# Designing a minibinder for a DUF4174 domain-containing protein

The target is a DUF4174 domain-containing protein from Pedobacter cryophilus.

Target sequence: MDEESHLIVFSFNYSHMKPLFFLWLITFGSLNTAFSQSQIYREVLVFAPEGFSEKLEKQVKILKSDSKGLQERDIKLSVYRITSKTLTRYKNLNLSKQNFTFILIGKDGGEKFRSTEVVSLVKLYSLIDAMPMRKYEMRKQ

Starting binder sequence: SSESRRELVRLIKEAIEALAKIPGVSRSIVEEIRKVFKEDSPEYELEGLLHFVYRRYKDKLPPDLVRRIERFLGLA

Predicted structure:
């Protein structure tokens, strides 16, 4: 897929706003709370401490078995081992140091689902296809 | 509503039964749909499962069932 730069570019534009322009956006932001700043992708985050390589490998194999379904749903997959760096980077997620963790983040940046067990594609897609933004996307076909 | 939930459960059950009879649909996928389907799940989760099944299998499911699913989901 040649569009990975497309996914990165959207997040970059937000960080370059000047302070005076920022005050104007805060006013507009309050009028557009139903249309909050959103990502162009959904995130699937998979975290594994040492000793969970088997669950991690199984989860990754499942997700990579259907690249078309992931692309259709704008899913970006990120896989991490649990380290002090990972725990610091994701401190707001309150990750377990001792367990495998699967997390789904919606386009609004909110956590939608969490599991300590391997998640099937049927479960993942059922969660996503219930989302209001996903229903809108499916109608725009 | 309880009527909406009952119809949703009925549609999912009928879809699973239909998929199980289609040779081009793998048994493992039908089994996984059965695992995800829990009648006591929140209505939103049941609706998401129905949306997934419809989008993936609408071209293989019986036409009468597809029309009922589309009416229920507000797609036609």
């Amino acid at each position: 897929m040649d569009e990975e730069s497309h996914l990165i570019v959207f997040s970059f534009n937000y960080s370059h706003m000047k302070p005076l322009f920022f005050l104007w956006l805060i006013t507009f932001g309050s009028l557009n709370t139903a249309f909050s700043q959103s990502q162009i992708y959904r995130e699937v985050l998979v975290f594994a401490p040492e000793g969970f390589s088997e669950k991690l490998e199984k989860q990754v194999k499942i997700l990579k078995s259907d690249s078309k379904g992931l692309q259709e749903r704008d899913i970006k997959l990120s896989v991490y081992r649990i380290t002090s760096k990972t725990l610091t980077r994701y401190k707001n997620l309150n990750l377990s140091k001792q367990n495998f963790t699967f997390i789904l983040i919606g386009k609004d940046g909110g956590e939608k689902f969490r599991s300590t067990e391997v998640v099937s594609l049927v479960k993942l897609y059922s969660l996503i296809d219930a989302m209001p933004m996903r229903k809108y996307e499916m109608r725009k076909q | 509503s309880s009527e909406s939930r009952r119809e949703l459960v009925r549609l999912i059950k009928e879809a699973i039964e239909a998929l199980a009879k289609i040779p081009g649909v793998s048994r493992s996928i039908v089994e996984e749909i059965r695992k995800v389907f829990k009648e006591d799940s929140p209505e939103y989760e049941l609706e998401g499962l129905l949306h997934f099944v419809y989008r993936r299998y609408k071209d293989k499911l019986p036409p009468d069932l597809v029309r009922r699913i589309e009416r229920f989901l507000g797609l036609a």

All structures and binding effects here are computed rather than measured, so they may be mistaken.

## Variant 1: Y44E, G48S, H51R

Predicted binding is much weaker than for the starting design. All three positions lie in the binder's third helix, where Tyr44 and Gly48 graze the target around Ala130, and His51 rests against the target's Lys135 and Met138. The variant has no reliable pose. Arginine may be repelled by Lys135, but its effect cannot be separated from the others.

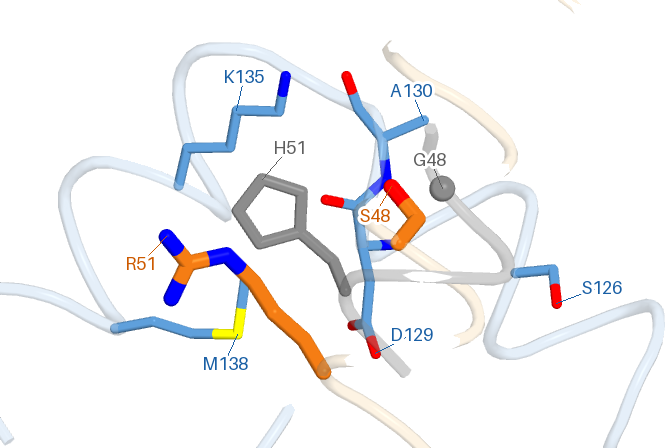
G48S and H51R near target Ser126, Asp129, Ala130, Lys135 and Met138, with old side chains gray, new ones orange and target residues blue. These views use one predicted model apiece and draw its polar contacts as dashes; only those that persist from model to model count as bonds in the text.

## Variant 2: I33V, E47Q, L73R

These changes bring a large predicted loss. In the binder's second helix, Val33 keeps the contact Ile33 has with the target's Val122. Neutral Gln47, however, gives up the salt bridge from Glu47 to the target's Lys135, and Arg73 in the fourth helix loses leucine's faint contact with the target's Arg139. The binder's Arg56 also parts from the target's Asp66, so the damage may be spread across the interface.

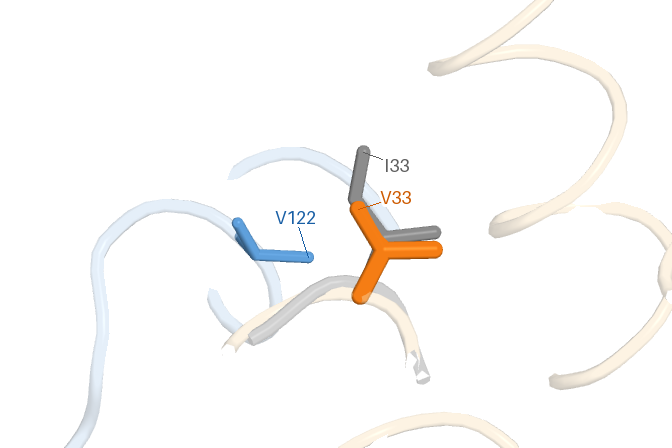
I33V beside the target's Val122.

## Variant 3: E32H, Y44F, F52Y

This variant is predicted to bind far worse. In the running best, the binder's Glu32 hydrogen-bonds to the target's Ser120, and Phe52, in the third helix, lies against the target's Val122 and Tyr125. The changes replace that acid and move a hydroxyl from binder position 44 to 52. No dependable placement emerges, leaving the cause open.

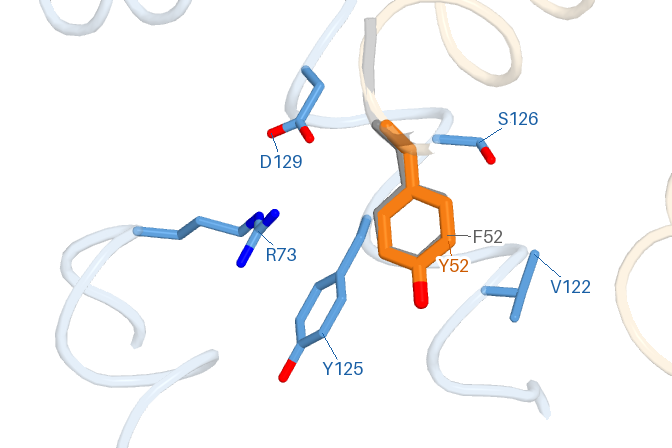
F52Y among the target's Arg73, Val122, Tyr125, Ser126 and Asp129.

## Variant 4: Y44E, G48E, R55S

The combination is predicted to be very harmful. The binder's Arg55, in the third helix, forms a salt bridge with the target's Glu72 and leans on Met138, both probably beyond serine's reach. Glu48 also brings an acid close to the target's Asp129. Either could matter, but the modelled complex is too uncertain to say.

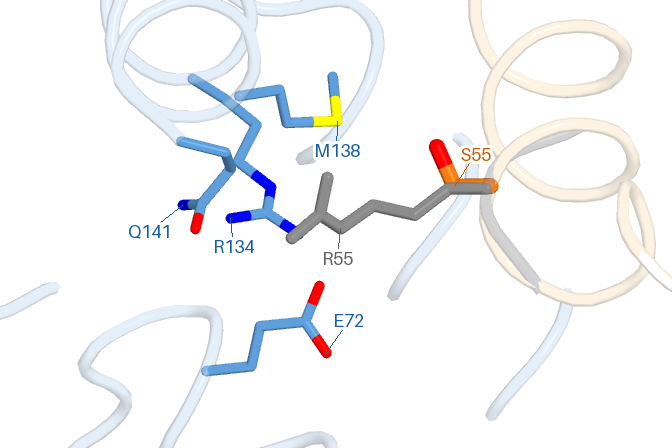
R55S laid onto the earlier design's pose, with target Glu72, Arg134, Met138 and Gln141.

## Variant 5: F52K

On its own, this change makes predicted binding much weaker, and the binder no longer docks convincingly. Lysine trades the flat, nonpolar ring of Phe52 for a flexible, charged chain. The surface formed by the target's Val122 and Tyr125 probably offers little to repay stripping water from that charge.

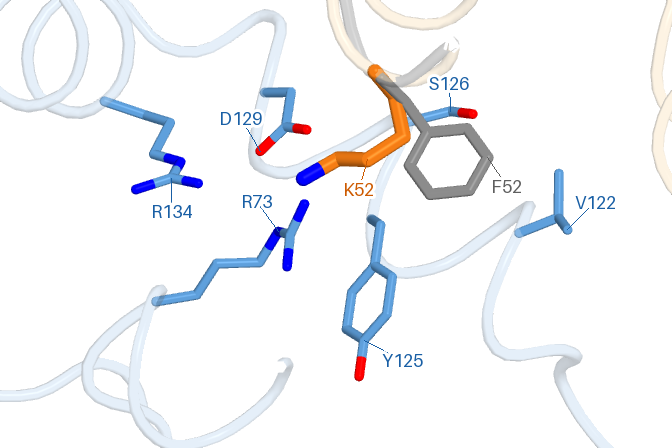
F52K overlaid on the earlier design's pose, near target Arg73, Val122, Tyr125 and Asp129.

## Variant 6: Y44W, R55M, L73E

The result is a large predicted loss. The binder's Trp44 gains packing against the target's Leu127, but Met55 only brushes Met138 and cannot keep arginine's salt bridge to Glu72. The binder's Glu73 finds no lasting partner, and its Arg56 loses the target's Asp66. The added nonpolar contact apparently does not make up for the rest.

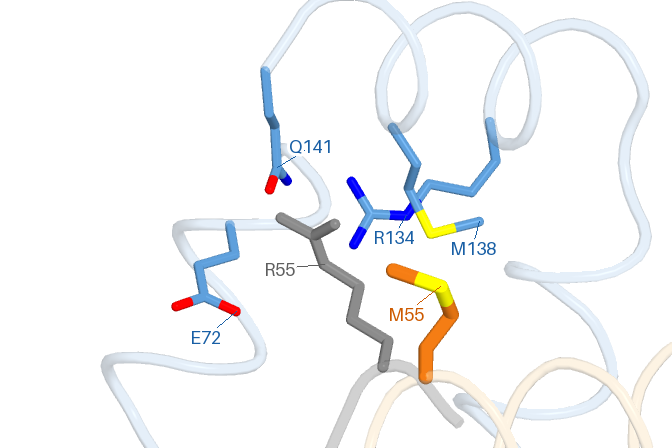
R55M with the target's Glu72, Arg134, Met138 and Gln141.

## Variant 7: E45M, F52L, R56E

Predicted binding is far weaker with these third-helix changes. The binder's Glu45 pairs with the target's Lys123, and its Arg56 with Asp66. Methionine removes the first pairing, glutamate would set acid against acid at the second, and Leu52 lacks the aromatic ring. With no trustworthy pose, each remains only a possible cause.

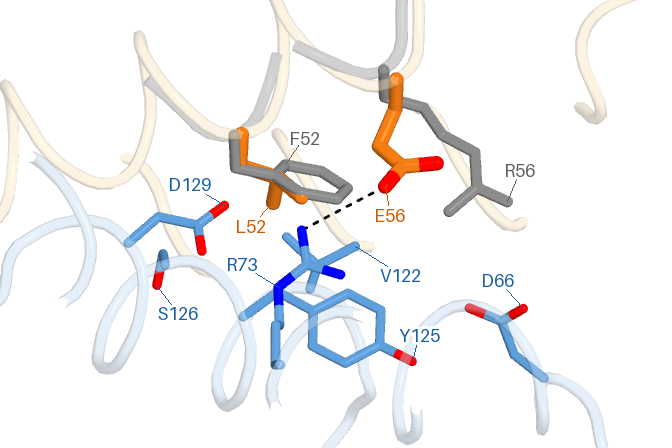
F52L and R56E near the target's Asp66, Arg73, Val122 and Tyr125.

## Variant 8: E32D

This change is predicted to be helpful. Aspartate keeps the negative charge in the binder's second helix on a side chain one carbon shorter. It still touches the target's Val122, but in this model it lacks glutamate's hydrogen bond and packing with Ser120. The contacts do not explain the gain, though they suggest the hydrogen bond is dispensable. E32D is carried forward as the new running best.

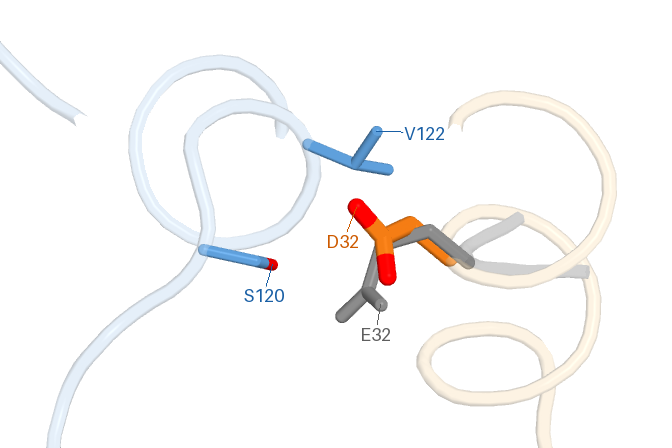
E32D beside the target's Ser120 and Val122.

## Variant 9: F52K

With Asp32 now in place, F52K again gives a large predicted loss. The binder's ring no longer covers the target's Val122 and Tyr125, and no credible pose is found. The same result in both backgrounds supports the inference that this patch needs a nonpolar partner.

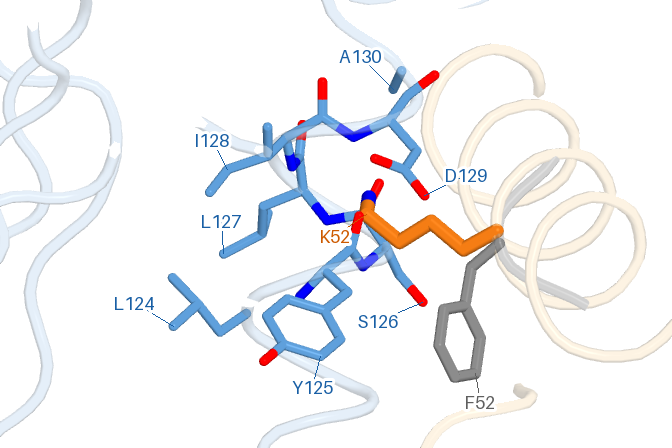
F52K superimposed on the earlier design's pose, along target residues Leu124 to Ala130.

## Variant 10: V36Y

The variant is predicted to bind worse than the running best. Val36, in the binder's second helix, sits against the target's Val122 and Lys123. Tyrosine keeps both and reaches Ser126, but the binder's Leu49 loses its own packing on that serine. The larger ring may simply displace a neighbor instead of filling empty space.

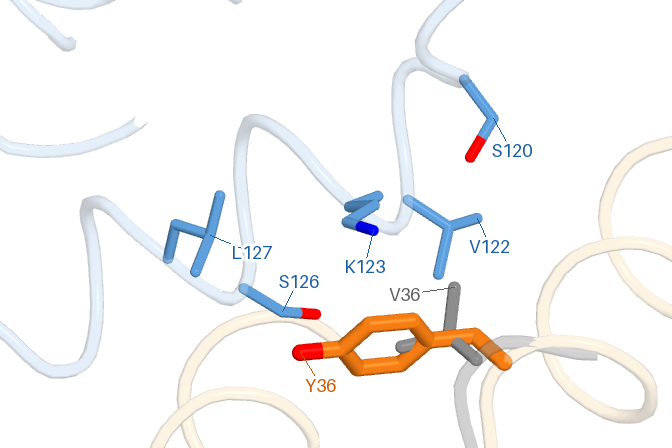
V36Y with the target's Val122, Lys123 and Ser126.

## Variant 11: R56Y

This substitution is predicted to be very harmful. The binder's Arg56 forms a salt bridge with the target's Asp66, while lying close to the like-charged Arg73. Tyrosine instead hydrogen-bonds to that arginine and touches the target's Tyr125. Elsewhere, binder Glu45 regains its bridge to Lys123, Leu49 slips off Ser126, and Arg55 nears the target's Arg73. The Asp66 pairing seems to be worth more than the new contacts.

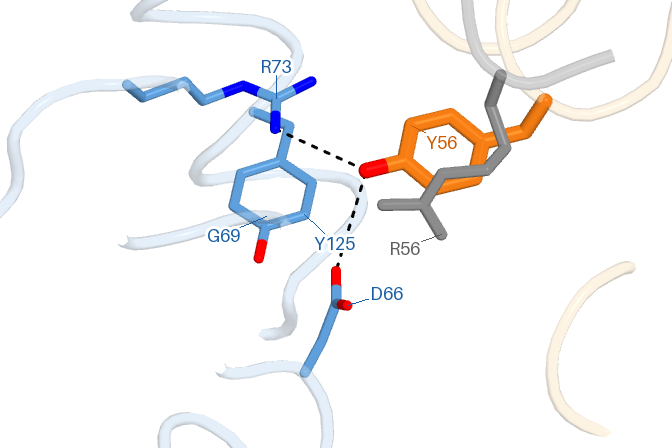
R56Y among the target's Asp66, Gly69, Arg73 and Tyr125.

## Variant 12: I29D, V36K, R55A

Together these produce a steep predicted loss. The binder's Ile29 and Val36 both face the target's Val122, so the changes put charges beside a nonpolar side chain, with Lys36 also near the target's Lys123. Ala55 is too short for arginine's contacts with target Glu72, Met138 and Gln141. The binder's placement is uncertain, and no single cause stands out.

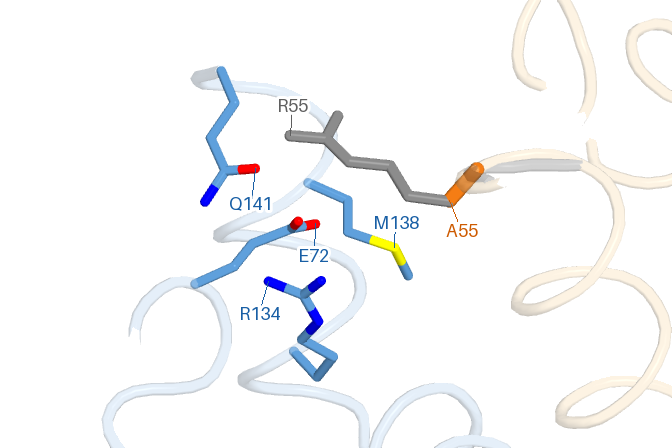
R55A laid onto the earlier design's pose, with target Glu72, Arg134, Met138 and Gln141.

## Variant 13: V36D

Predicted binding is much weaker, and the pose becomes unreliable. An acid might seem a good match for the target's Lys123, but the binder's Val36 also covers Val122. Aspartate is costly to bury and a poor helix former. Given the smaller loss with tyrosine, this position appears to tolerate bulk better than charge.

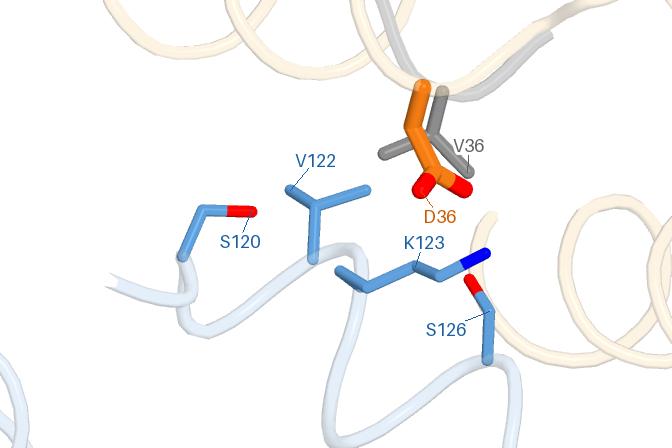
V36D near the target's Ser120, Val122, Lys123 and Ser126.

## Variant 14: G48Q, H51D, F52W

This set is predicted to bind far worse. The binder's Gly48 lies close to the target's Ser126, Asp129 and Ala130, where glutamine may not fit. Asp51 removes the ring that meets target Lys135 and Met138, and Trp52 enlarges the one against Val122 and Tyr125. Crowding is plausible, but there is no firm pose to confirm it.

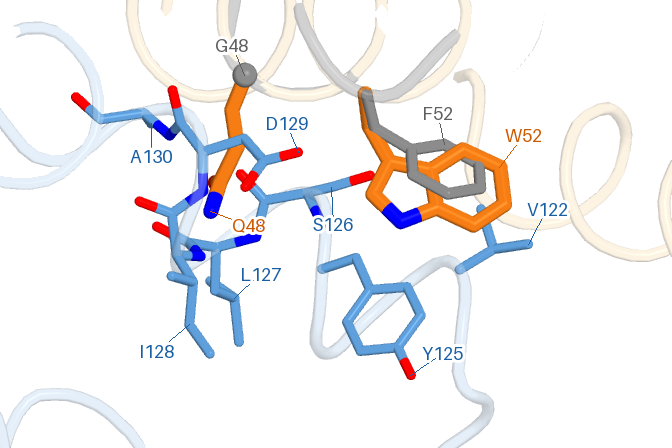
F52W and G48Q overlaid on the earlier design's pose, near target Val122, Tyr125, Ser126, Asp129 and Ala130.

## Variant 15: L49W

A large predicted loss follows from this change alone. Leu49, in the binder's third helix, rests on the target's Ser126, and with tryptophan the complex does not settle into a clear arrangement. Both side chains are nonpolar, so the likely problem is the size and shape of the indole ring.

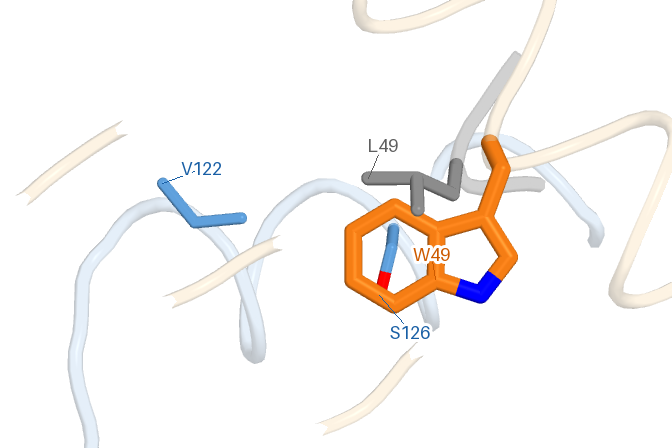
L49W beside the target's Val122 and Ser126.

## Variant 16: D32T, L49A, L73A

These changes are predicted to be strongly harmful. Thr32 removes the binder's acid beside the target's Val122, while the alanines trim the leucines next to target Ser126 and Arg139. Losing those leucines could also loosen the binder's own helical packing. No convincing pose remains to distinguish these explanations.

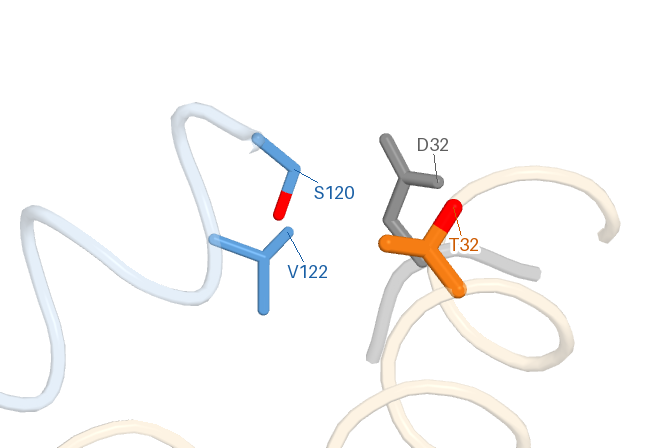
D32T with the target's Ser120 and Val122.

## Variant 17: S2E, R5E, R55Y

Predicted binding is stronger than for the running best. Binder positions 2 and 5, in the first helix, make no lasting target contact before or after. Tyr55 keeps arginine's packing on the target's Met138, gives up Glu72 and Gln141, and removes a positive charge from beside Arg134. The binder's Glu45 now bridges to Lys123 and touches Leu127, while Leu49 loosens from Ser126.

An aromatic ring suits methionine, and a more negative binder may suit this lysine- and arginine-rich face. No change is isolated, so these remain inferences, but the Glu72 salt bridge is evidently not essential. All three changes join E32D in the running best.

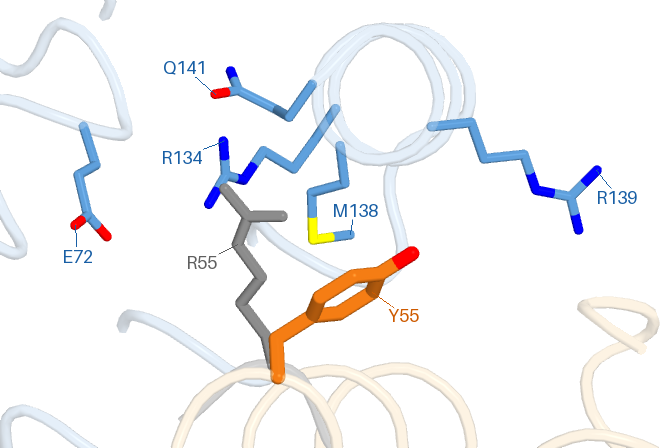
R55Y among the target's Glu72, Arg134, Met138, Arg139 and Gln141.

## Variant 18: I29L, V36T, L49Q

The variant is predicted to bind much worse. The binder's Ile29, Val36 and Leu49 gather around the target's Val122, though only Val36 packs firmly. Threonine and glutamine add polar groups to this cluster, and leucine alters its shape. The pose is unresolved, but the loss fits a need for nonpolar side chains here.

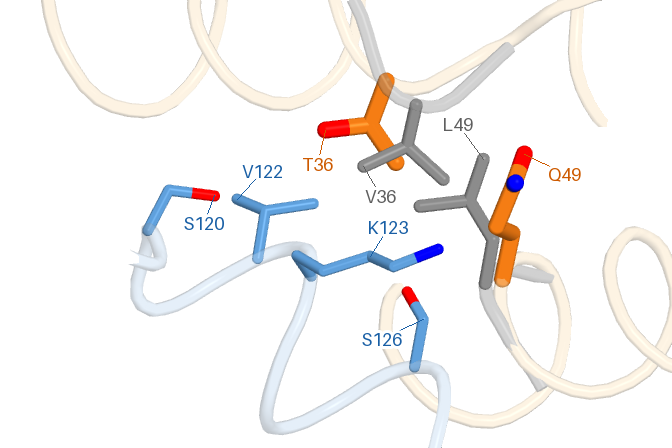
V36T and L49Q near the target's Ser120, Val122, Lys123 and Ser126.

## Variant 19: D32P, E39G, F52Y

The outcome is a heavy predicted loss. The binder's Tyr52 still meets the target's Val122 and Tyr125, and His51 gains contact with Asp129. Pro32 keeps Val122 but loses the packing on Ser120 that Asp32 has in the running best, and Gly39 drops a faint contact with Lys123. These shifts hardly explain so large an effect; proline and glycine may destabilize the binder's second helix.

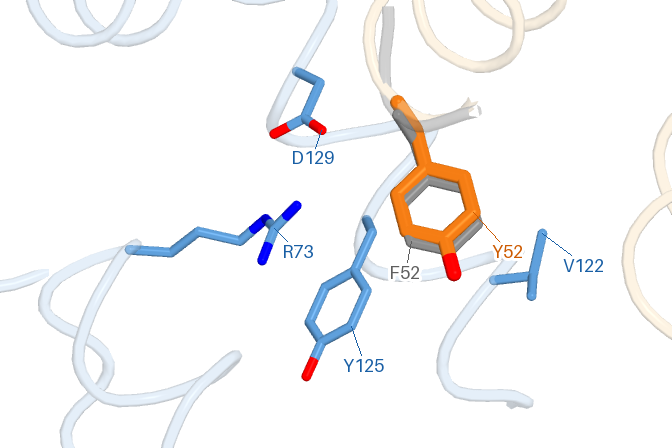
F52Y with the target's Arg73, Val122, Tyr125 and Asp129.

## The final design

The best design overall is variant 17, carrying S2E, R5E, E32D and R55Y. It is predicted to bind far better than the starting design, and its interface is modelled with confidence.

Final binder sequence: SEESERELVRLIKEAIEALAKIPGVSRSIVEDIRKVFKEDSPEYELEGLLHFVYYRYKDKLPPDLVRRIERFLGLA

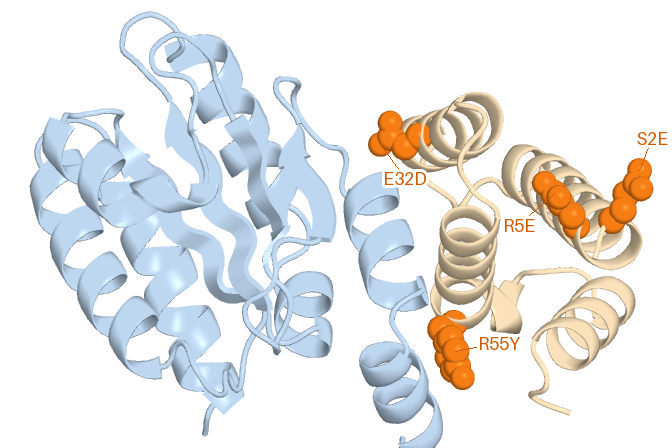
The whole final complex, with the target pale blue, the binder pale orange and side chains that differ from the start as orange spheres.

## What this target wants from a binder

The predictions favor a close, nonpolar fit around the target's Val122 and Tyr125, supplied by the binder's Ile33, Val36 and Phe52, with Leu49 alongside. Single changes argue against lysine at 52, aspartate at 36, and bulky rings at 36 or 49. At the edge of this patch, aspartate is preferred to glutamate at binder position 32.

Around it, the favored design pairs charges: binder Glu45 with target Lys123, Glu47 with Lys135, and Arg56 with Asp66. Only the last is tested alone, and there arginine is strongly preferred to tyrosine. The binder's His51 and Tyr55 cover the target's Met138, while Leu75 and the backbone of Leu73 meet Arg139. Tyr55 and the first-helix acids are supported only as a set.

The predictions generally disfavor polar groups in the nonpolar cluster and, more tentatively, proline or glycine in the second helix. They also warn against adding a contact at the expense of an established one, as the tyrosines at binder positions 36 and 56 do.